# A minibinder against an Algoriphagus toxin

The target was a toxin from Algoriphagus, or possibly one domain of it.

Target sequence: MASYRLSVKAEEDLTEIYTYGILQFGYSQAGRYTAGLEETLLNLAQFLYLGKESNFLYRGLREFIYKSHLIFYLIEEEGILIVRILHQSRDYKNFI

Starting minibinder: ESLRERLSKRLDKLLEEIKEVDPELASSLARFFRKLMKSSNNEKELRRIYRQFYLGIEEELRRSKEQ

Folding the sequences together gives this model.
């Protein structure tokens, strides 16, 4: 079964998304948002090429948009590595 | 017919080639697509979801032809 793993920074990104979501929208909505985001990570691990290439930023990097966030990932031999999960409003070139 | 329904029909048509060689992949892709579409009620987001899947499926088909 294909799977994903999170980089240290991507783990921090998820935590920030959840905590920000709680502060702005409350526990229920933040929970639904992050659950859908994690489900999307699982699906990207199964559909490796669904995210578009972003070789311009880093060779082999792919990006997929989930709602307000960009998921950046690399394909590995046995799944994917989630590199970062950044809000669309950020200048992600400085964070990759 | 709603935008969500129209885009879903377009995706199903796009998946016909994948379905011929890998029906489980086509089914799983359709399920993932429908779930994302269901969770969205913004036209711009719906079209973005469709475009992402369109480009990804096109790449999957290209890679399968390379054998």
């Amino acid at each position: 079964m294909a799977s994903y793993r999170l980089s240290v920074k991507a783990e921090e990104d998820l935590t920030e998304i959840y905590t920000y979501g709680i502060l702005q929208f409350g526990y229920s909505q933040a929970g639904r948002y992050t659950a859908g985001l994690e489900e999307t990570l699982l699906n990207l691990a199964q559909f490796l090429y669904l995210g578009k290439e972003s070789n311009f930023l880093y060779r082999g990097l792919r990006e997929f948009i989930y709602k307000s966030h960009l998921i950046f990932y690399l394909i590995e031999e046995e799944g994917i590595l989630i590199v970062r999960i950044l809000h669309q409003s950020r200048d992600y070139k400085n964070f990759i | 017919e709603s935008l969500r329904e129209r885009l879903s029909k377009r995706l199903d048509k796009l998946l016909e080639e994948i379905k011929e060689v890998d029906p489980e992949l086509a089914s799983s892709l359709a399920r993932f697509f429908r779930k994302l579409m269901k969770s969205s009620n913004n036209e711009k987001e719906l079209r973005r979801i469709y475009r992402q899947f369109y480009l990804g499926i096109e790449e999957e088909l290209r890679r399968s032809k390379e054998q």

All structures and binding changes here were computed, not observed in experiments.

## The target's strand and its flanking helix

Predicted affinity with glutamate in place of the binder's Leu36 and tryptophan in place of Gln52 fell far below that of the starting design. Leu36, on helix 2, had lain against the target's Phe64 and Tyr66. Gln52, on helix 3, had touched Phe64 and Ile65 and hydrogen-bonded to the Ile65 backbone. The mutant had no reliable pose, but burying a charge or crowding this strand could each have been costly.

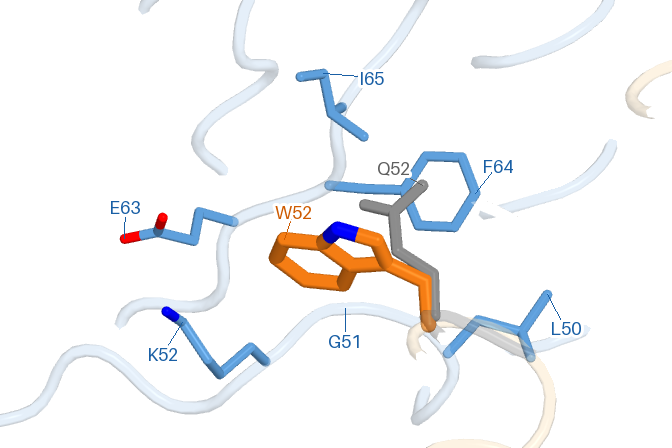
Tryptophan in place of Gln52 near the target's Phe64 and Ile65, with the old side chain gray, the new one orange and target residues blue. In every panel, a dashed line is a polar contact in that particular model; the text counts only contacts that most of the models share.

Methionine in place of Leu29 and aspartate in place of Arg48 had a favorable effect on predicted binding. Met29, on helix 2, still met the target's Phe47. Asp48, on helix 3, kept contact with Ile65 but lost arginine's hydrogen bond to the Lys67 backbone, while the binder's Glu45 gained a salt bridge to Lys67. An acid plausibly suited that lysine's surroundings better, though neither mutation was tested alone. This became the working design.

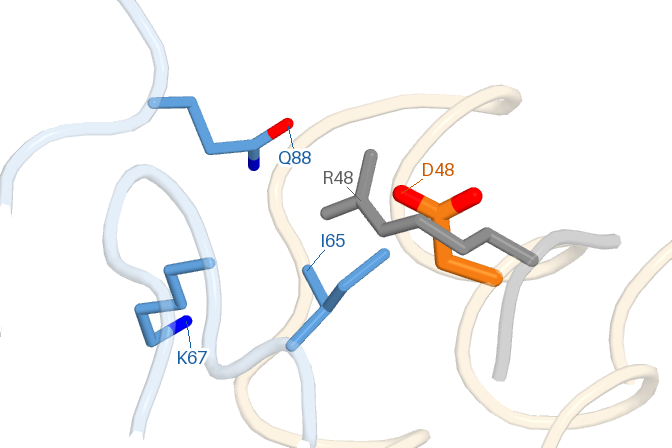
Aspartate in place of Arg48, with the target's Ile65, Lys67 and Gln88.

When leucine went in place of Phe32 and arginine in place of Lys35, both on helix 2, modelled binding worsened sharply. Phe32 had spanned the target's Thr40, Asn43, Phe47 and Leu50; leucine reached Phe64 but let go of Phe47 and Leu50. Arg35 kept the salt bridge to the target's Glu39, so the missing ring was the likelier cause.

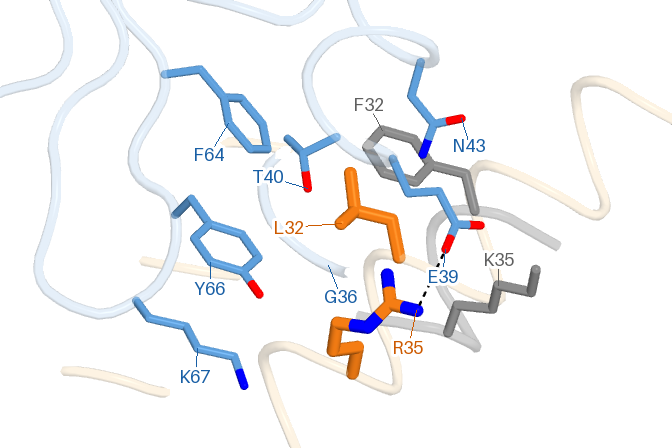
Leucine in place of Phe32 and arginine in place of Lys35, with the target's Glu39, Thr40, Asn43 and Phe64.

With phenylalanine in place of Lys35 and aspartate in place of Asn41, the target was predicted to be held about as well as by the working design. Phe35 traded the salt bridge for packing against the target's Gly36 and Glu39, suggesting the charge was replaceable. Loop residue 41 lost only a glancing contact with the target's Lys67.

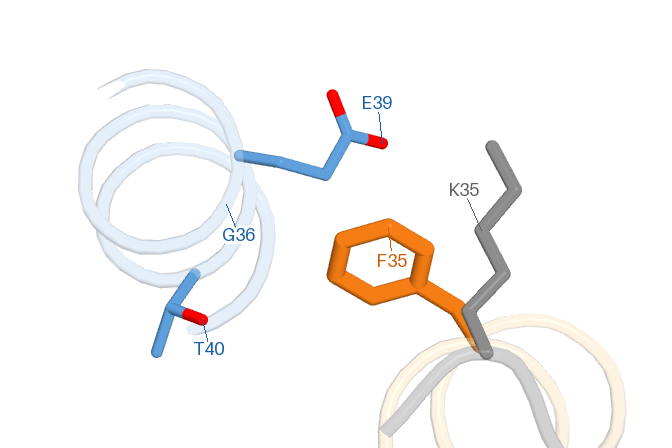
Phenylalanine in place of Lys35, with the target's Gly36, Glu39 and Thr40.

Computed affinity with tyrosine in place of both Met29 and Leu36 stood far below the working design's. Tyr29 reached the target's Leu50 as well as Phe47, and Tyr36 added a hydrogen bond to the Ile65 backbone, while the binder's Phe32 lost Thr40. The contacts hardly explained the drop; perhaps the larger rings crowded the interface.

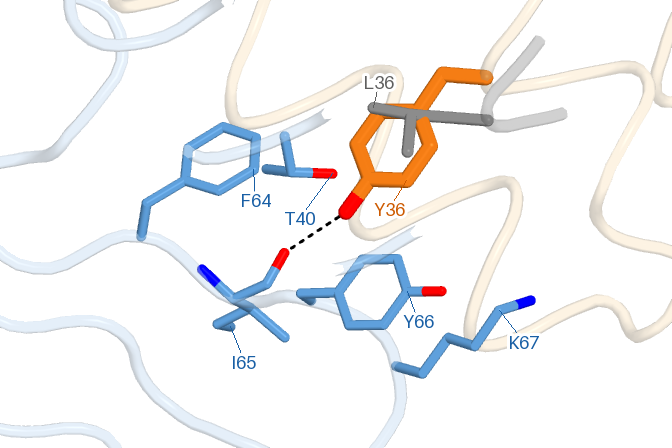
Tyrosine in place of Leu36, with the target's Phe64, Ile65 and Tyr66.

The predicted effect of alanine in place of Met29 and methionine in place of Gln52 was strongly unfavorable. No trustworthy pose emerged. Alanine offered little to cover the target's Phe47, and methionine could not reproduce glutamine's hydrogen bond to the strand.

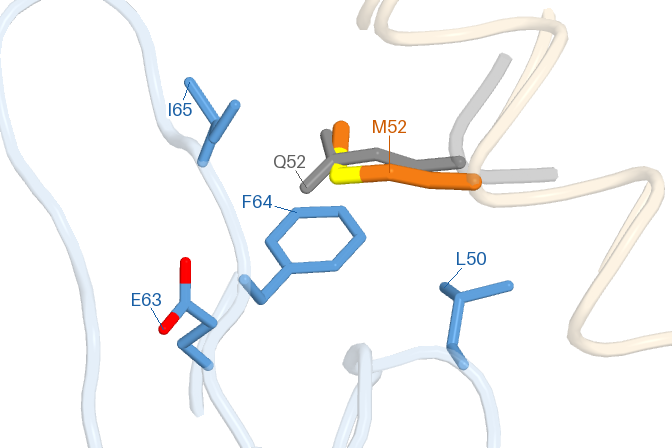
Methionine in place of Gln52, with the target's Leu50, Phe64 and Ile65.

## The Tyr49 and Lys67 loops

For aspartate in place of Ser39 and tyrosine in place of Glu59, modelled binding held. Residue 39, on helix 2, bonded to the target's Lys67 through its backbone, which aspartate preserved. Tyr59, on helix 3, stayed against the target's Tyr49, shedding both a salt bridge to Arg62 and a repulsion from Glu53. Those changes may have cancelled.

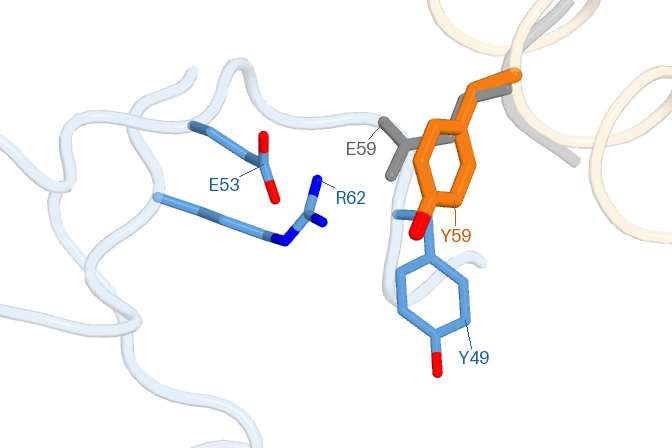
Tyrosine in place of Glu59, with the target's Tyr49, Glu53 and Arg62.

With proline in place of Glu45 and tyrosine in place of Phe53, both on helix 3, the target was predicted to be engaged far less well. The complex could not be modelled with confidence. Proline removed the acid paired with the target's Lys67 and may have disturbed the helix, while tyrosine added a hydroxyl to a ring that had rested on the nonpolar Leu50.

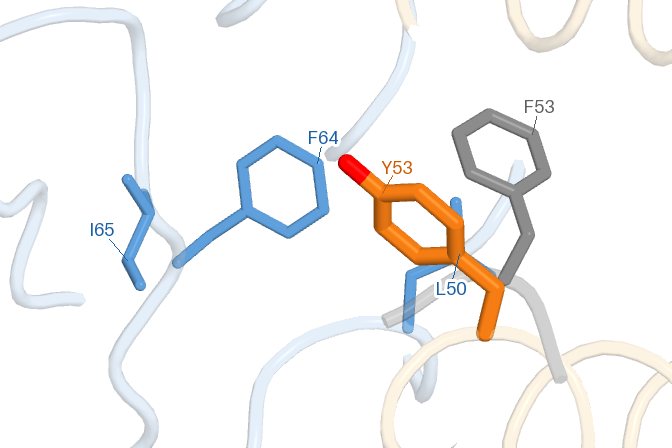
Tyrosine in place of Phe53, with the target's Leu50, Phe64 and Ile65.

Expected affinity with aspartate in place of Ser40 and leucine in place of Asp48 was far lower than the working design's. Asp40, in the loop, lost serine's faint contact with the target's Lys67. Leu48 still met Ile65, but the binder's Glu45 salt bridge to Lys67 disappeared and Ser39 bonded to that lysine differently. Nonpolar contact at 48 apparently did not suffice.

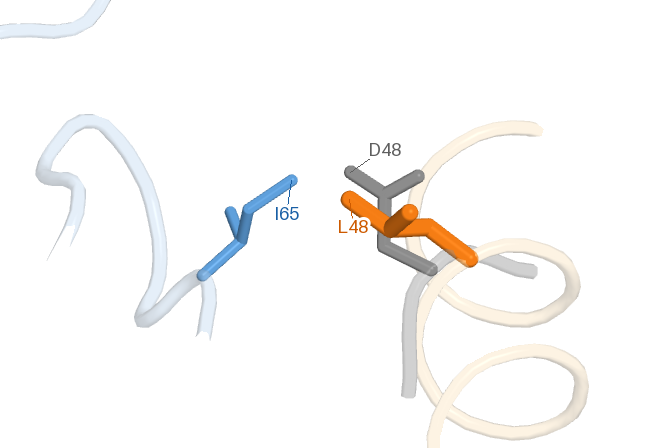
Leucine in place of Asp48, with the target's Ile65.

Glutamate in place of Gln52 and alanine in place of Arg63 were very unfavorable for predicted binding, leaving the pose uncertain. Glutamate resembles glutamine but lacks the amide that can donate a hydrogen bond to the target's backbone. Alanine also removed a helix 3 side chain that had leaned on the target's Tyr49, albeit near the like-charged Arg62.

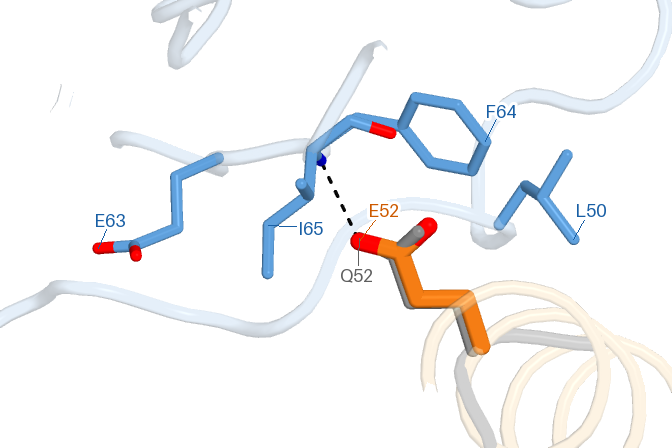
Glutamate in place of Gln52, with the target's Glu63, Phe64 and Ile65.

When valine went in place of Lys35 and asparagine in place of Asp48, computed binding worsened. Val35 only grazed the target's Glu39, offering neither lysine's salt bridge nor phenylalanine's packing. Asn48 gave up the negative charge and most of the contact with Ile65. Either loss could have mattered.

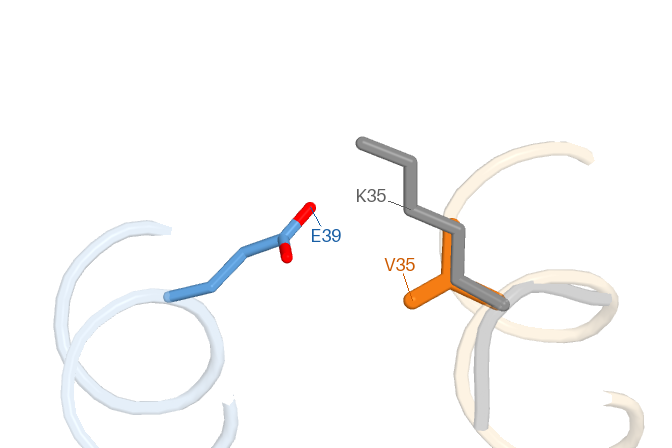
Valine in place of Lys35, with the target's Glu39.

With glycine in place of Ser28 and isoleucine in place of Glu60, the target was predicted to be bound better than by the working design. Gly28, on helix 2, largely relinquished the target's Phe47, while Ile60, on helix 3, settled against Tyr49, which glutamate had only brushed. The binder's Met29 also gained Leu50, and Phe32 regained Phe64. Closer hydrophobic packing seemed a reasonable explanation, and both mutations were carried into the working design.

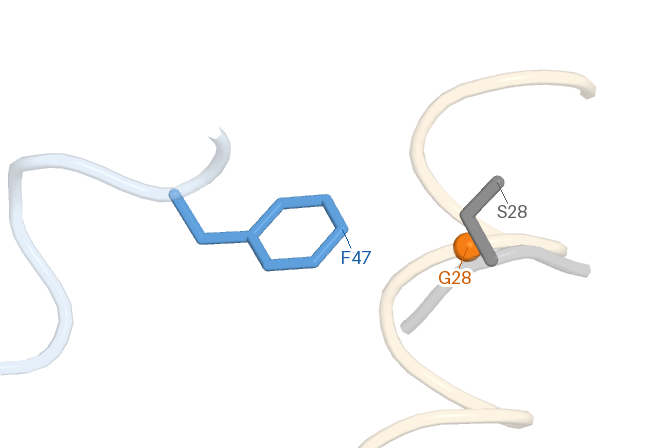
Glycine in place of Ser28, with the target's Phe47.

## The binder's connecting loop and the interface margins

Predicted affinity with leucine in place of Ser39 and aspartate in place of Asn41 stood about level with the working design's. Leu39 kept the backbone hydrogen bond to the target's Lys67. Asp41 formed a new salt bridge to that lysine, perhaps too exposed to be worth much.

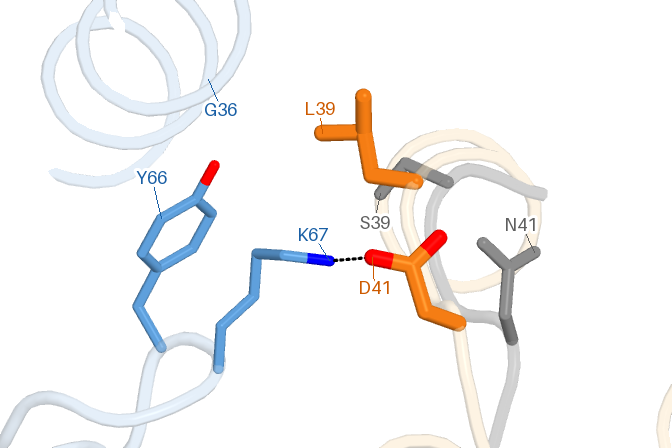
Leucine in place of Ser39 and aspartate in place of Asn41, with the target's Tyr66 and Lys67.

The modelled effect of tyrosine in place of Ser40 and phenylalanine in place of Asp48 was heavily unfavorable. Tyr40 lay against the target's Lys67 and bonded to its backbone, and Phe48 still touched Ile65. However, the binder's Glu45 lost its packing with Lys67, Lys44 its hydrogen bond to Gln88, and Met29 its contact with Leu50. Bulk here, or the missing acid, may have unsettled the fit.

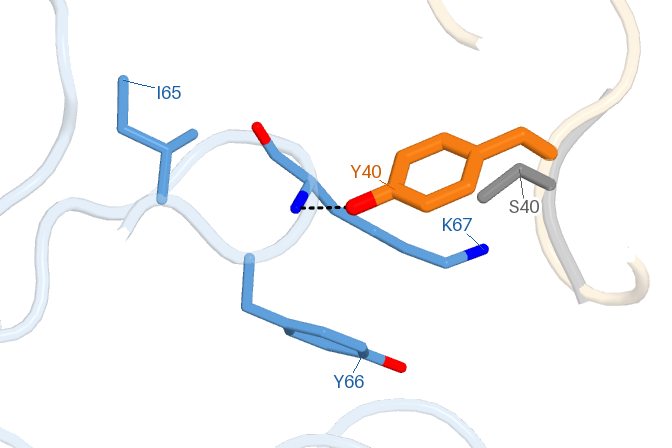
Tyrosine in place of Ser40, with the target's Ile65, Tyr66 and Lys67.

For valine in place of Glu45 and glutamate in place of Gln52, predicted binding deteriorated badly, with no dependable pose. Valine could not form a salt bridge to the target's Lys67, and glutamate again removed the amide facing Ile65.

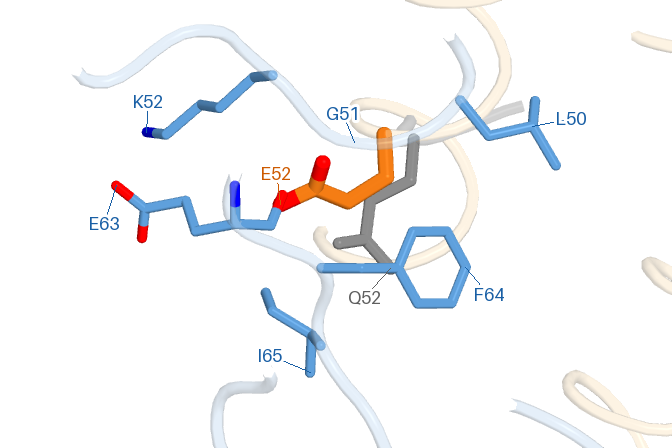
Glutamate in place of Gln52, with the target's Leu50, Glu63, Phe64 and Ile65.

With aspartate in place of Lys38 on helix 2 and arginine in place of Glu58 on helix 3, the target was expected to be engaged about as well as before. Neither position made lasting target contact with either charge, which probably explained the indifference.

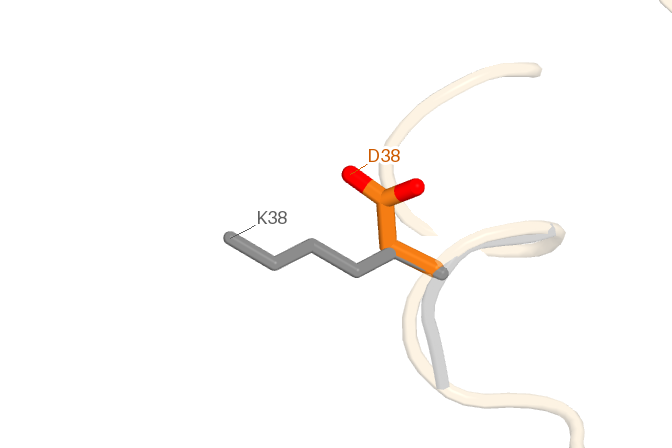
Aspartate in place of Lys38, with no target residue close enough to draw.

Computed affinity with phenylalanine in place of Leu15 and alanine in place of Ser40 roughly matched the working design's. Residue 15, on helix 1, stayed clear of the target, and Ala40 skimmed Lys67 as serine had. The binder's Phe53 gained the target's Phe64, but Met29 lost Leu50 and Arg51 approached the like-charged target Lys52, possibly offsetting that gain.

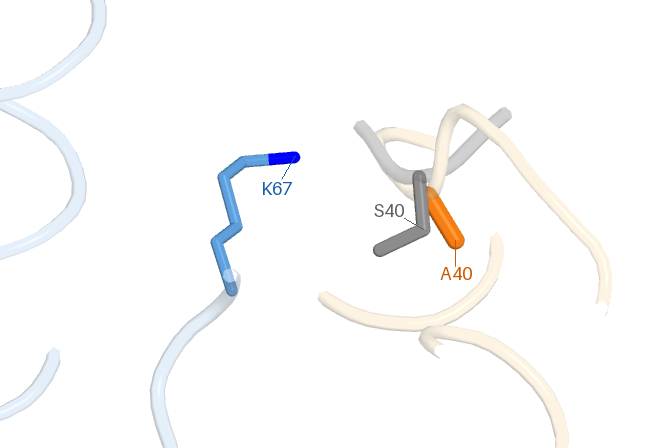
Alanine in place of Ser40, with the target's Lys67.

## The interface as a whole

The best design carried glycine in place of Ser28, methionine in place of Leu29, aspartate in place of Arg48 and isoleucine in place of Glu60. It had a confidently modelled interface and was predicted to bind better than the start.

Final sequence: ESLRERLSKRLDKLLEEIKEVDPELASGMARFFRKLMKSSNNEKELRDIYRQFYLGIEEILRRSKEQ

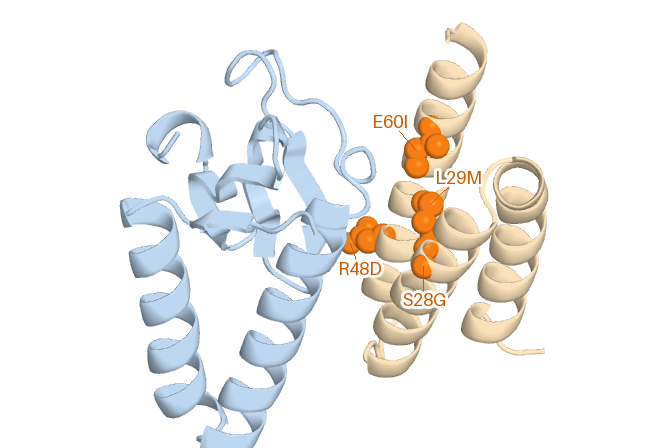
The final complex, with the target pale blue, the binder pale orange and side chains differing from the start as orange spheres.

Mutations came in pairs, so single-position preferences remained inferences. The predictions favored hydrophobic cover for the target's Phe47, Leu50, Phe64 and Tyr66, supplied by the binder's Leu25, Met29, Phe32, Leu36 and Phe53, with Ile60 against Tyr49 and glycine at 28. They favored Gln52 bonded to the target's Ile65 backbone, and acids at binder positions 45 and 48 near Lys67. Position 35 accepted lysine or phenylalanine against the target's Glu39, while 39, 41 and 59 tolerated change.

The predictions argued against replacing the binder's Gln52, since every mutant that did so lacked a reliable pose. They also disfavored designs that shrank Phe32, put tyrosine or alanine at 29, added charge or bulk at 36, or removed the acid at 45 or 48.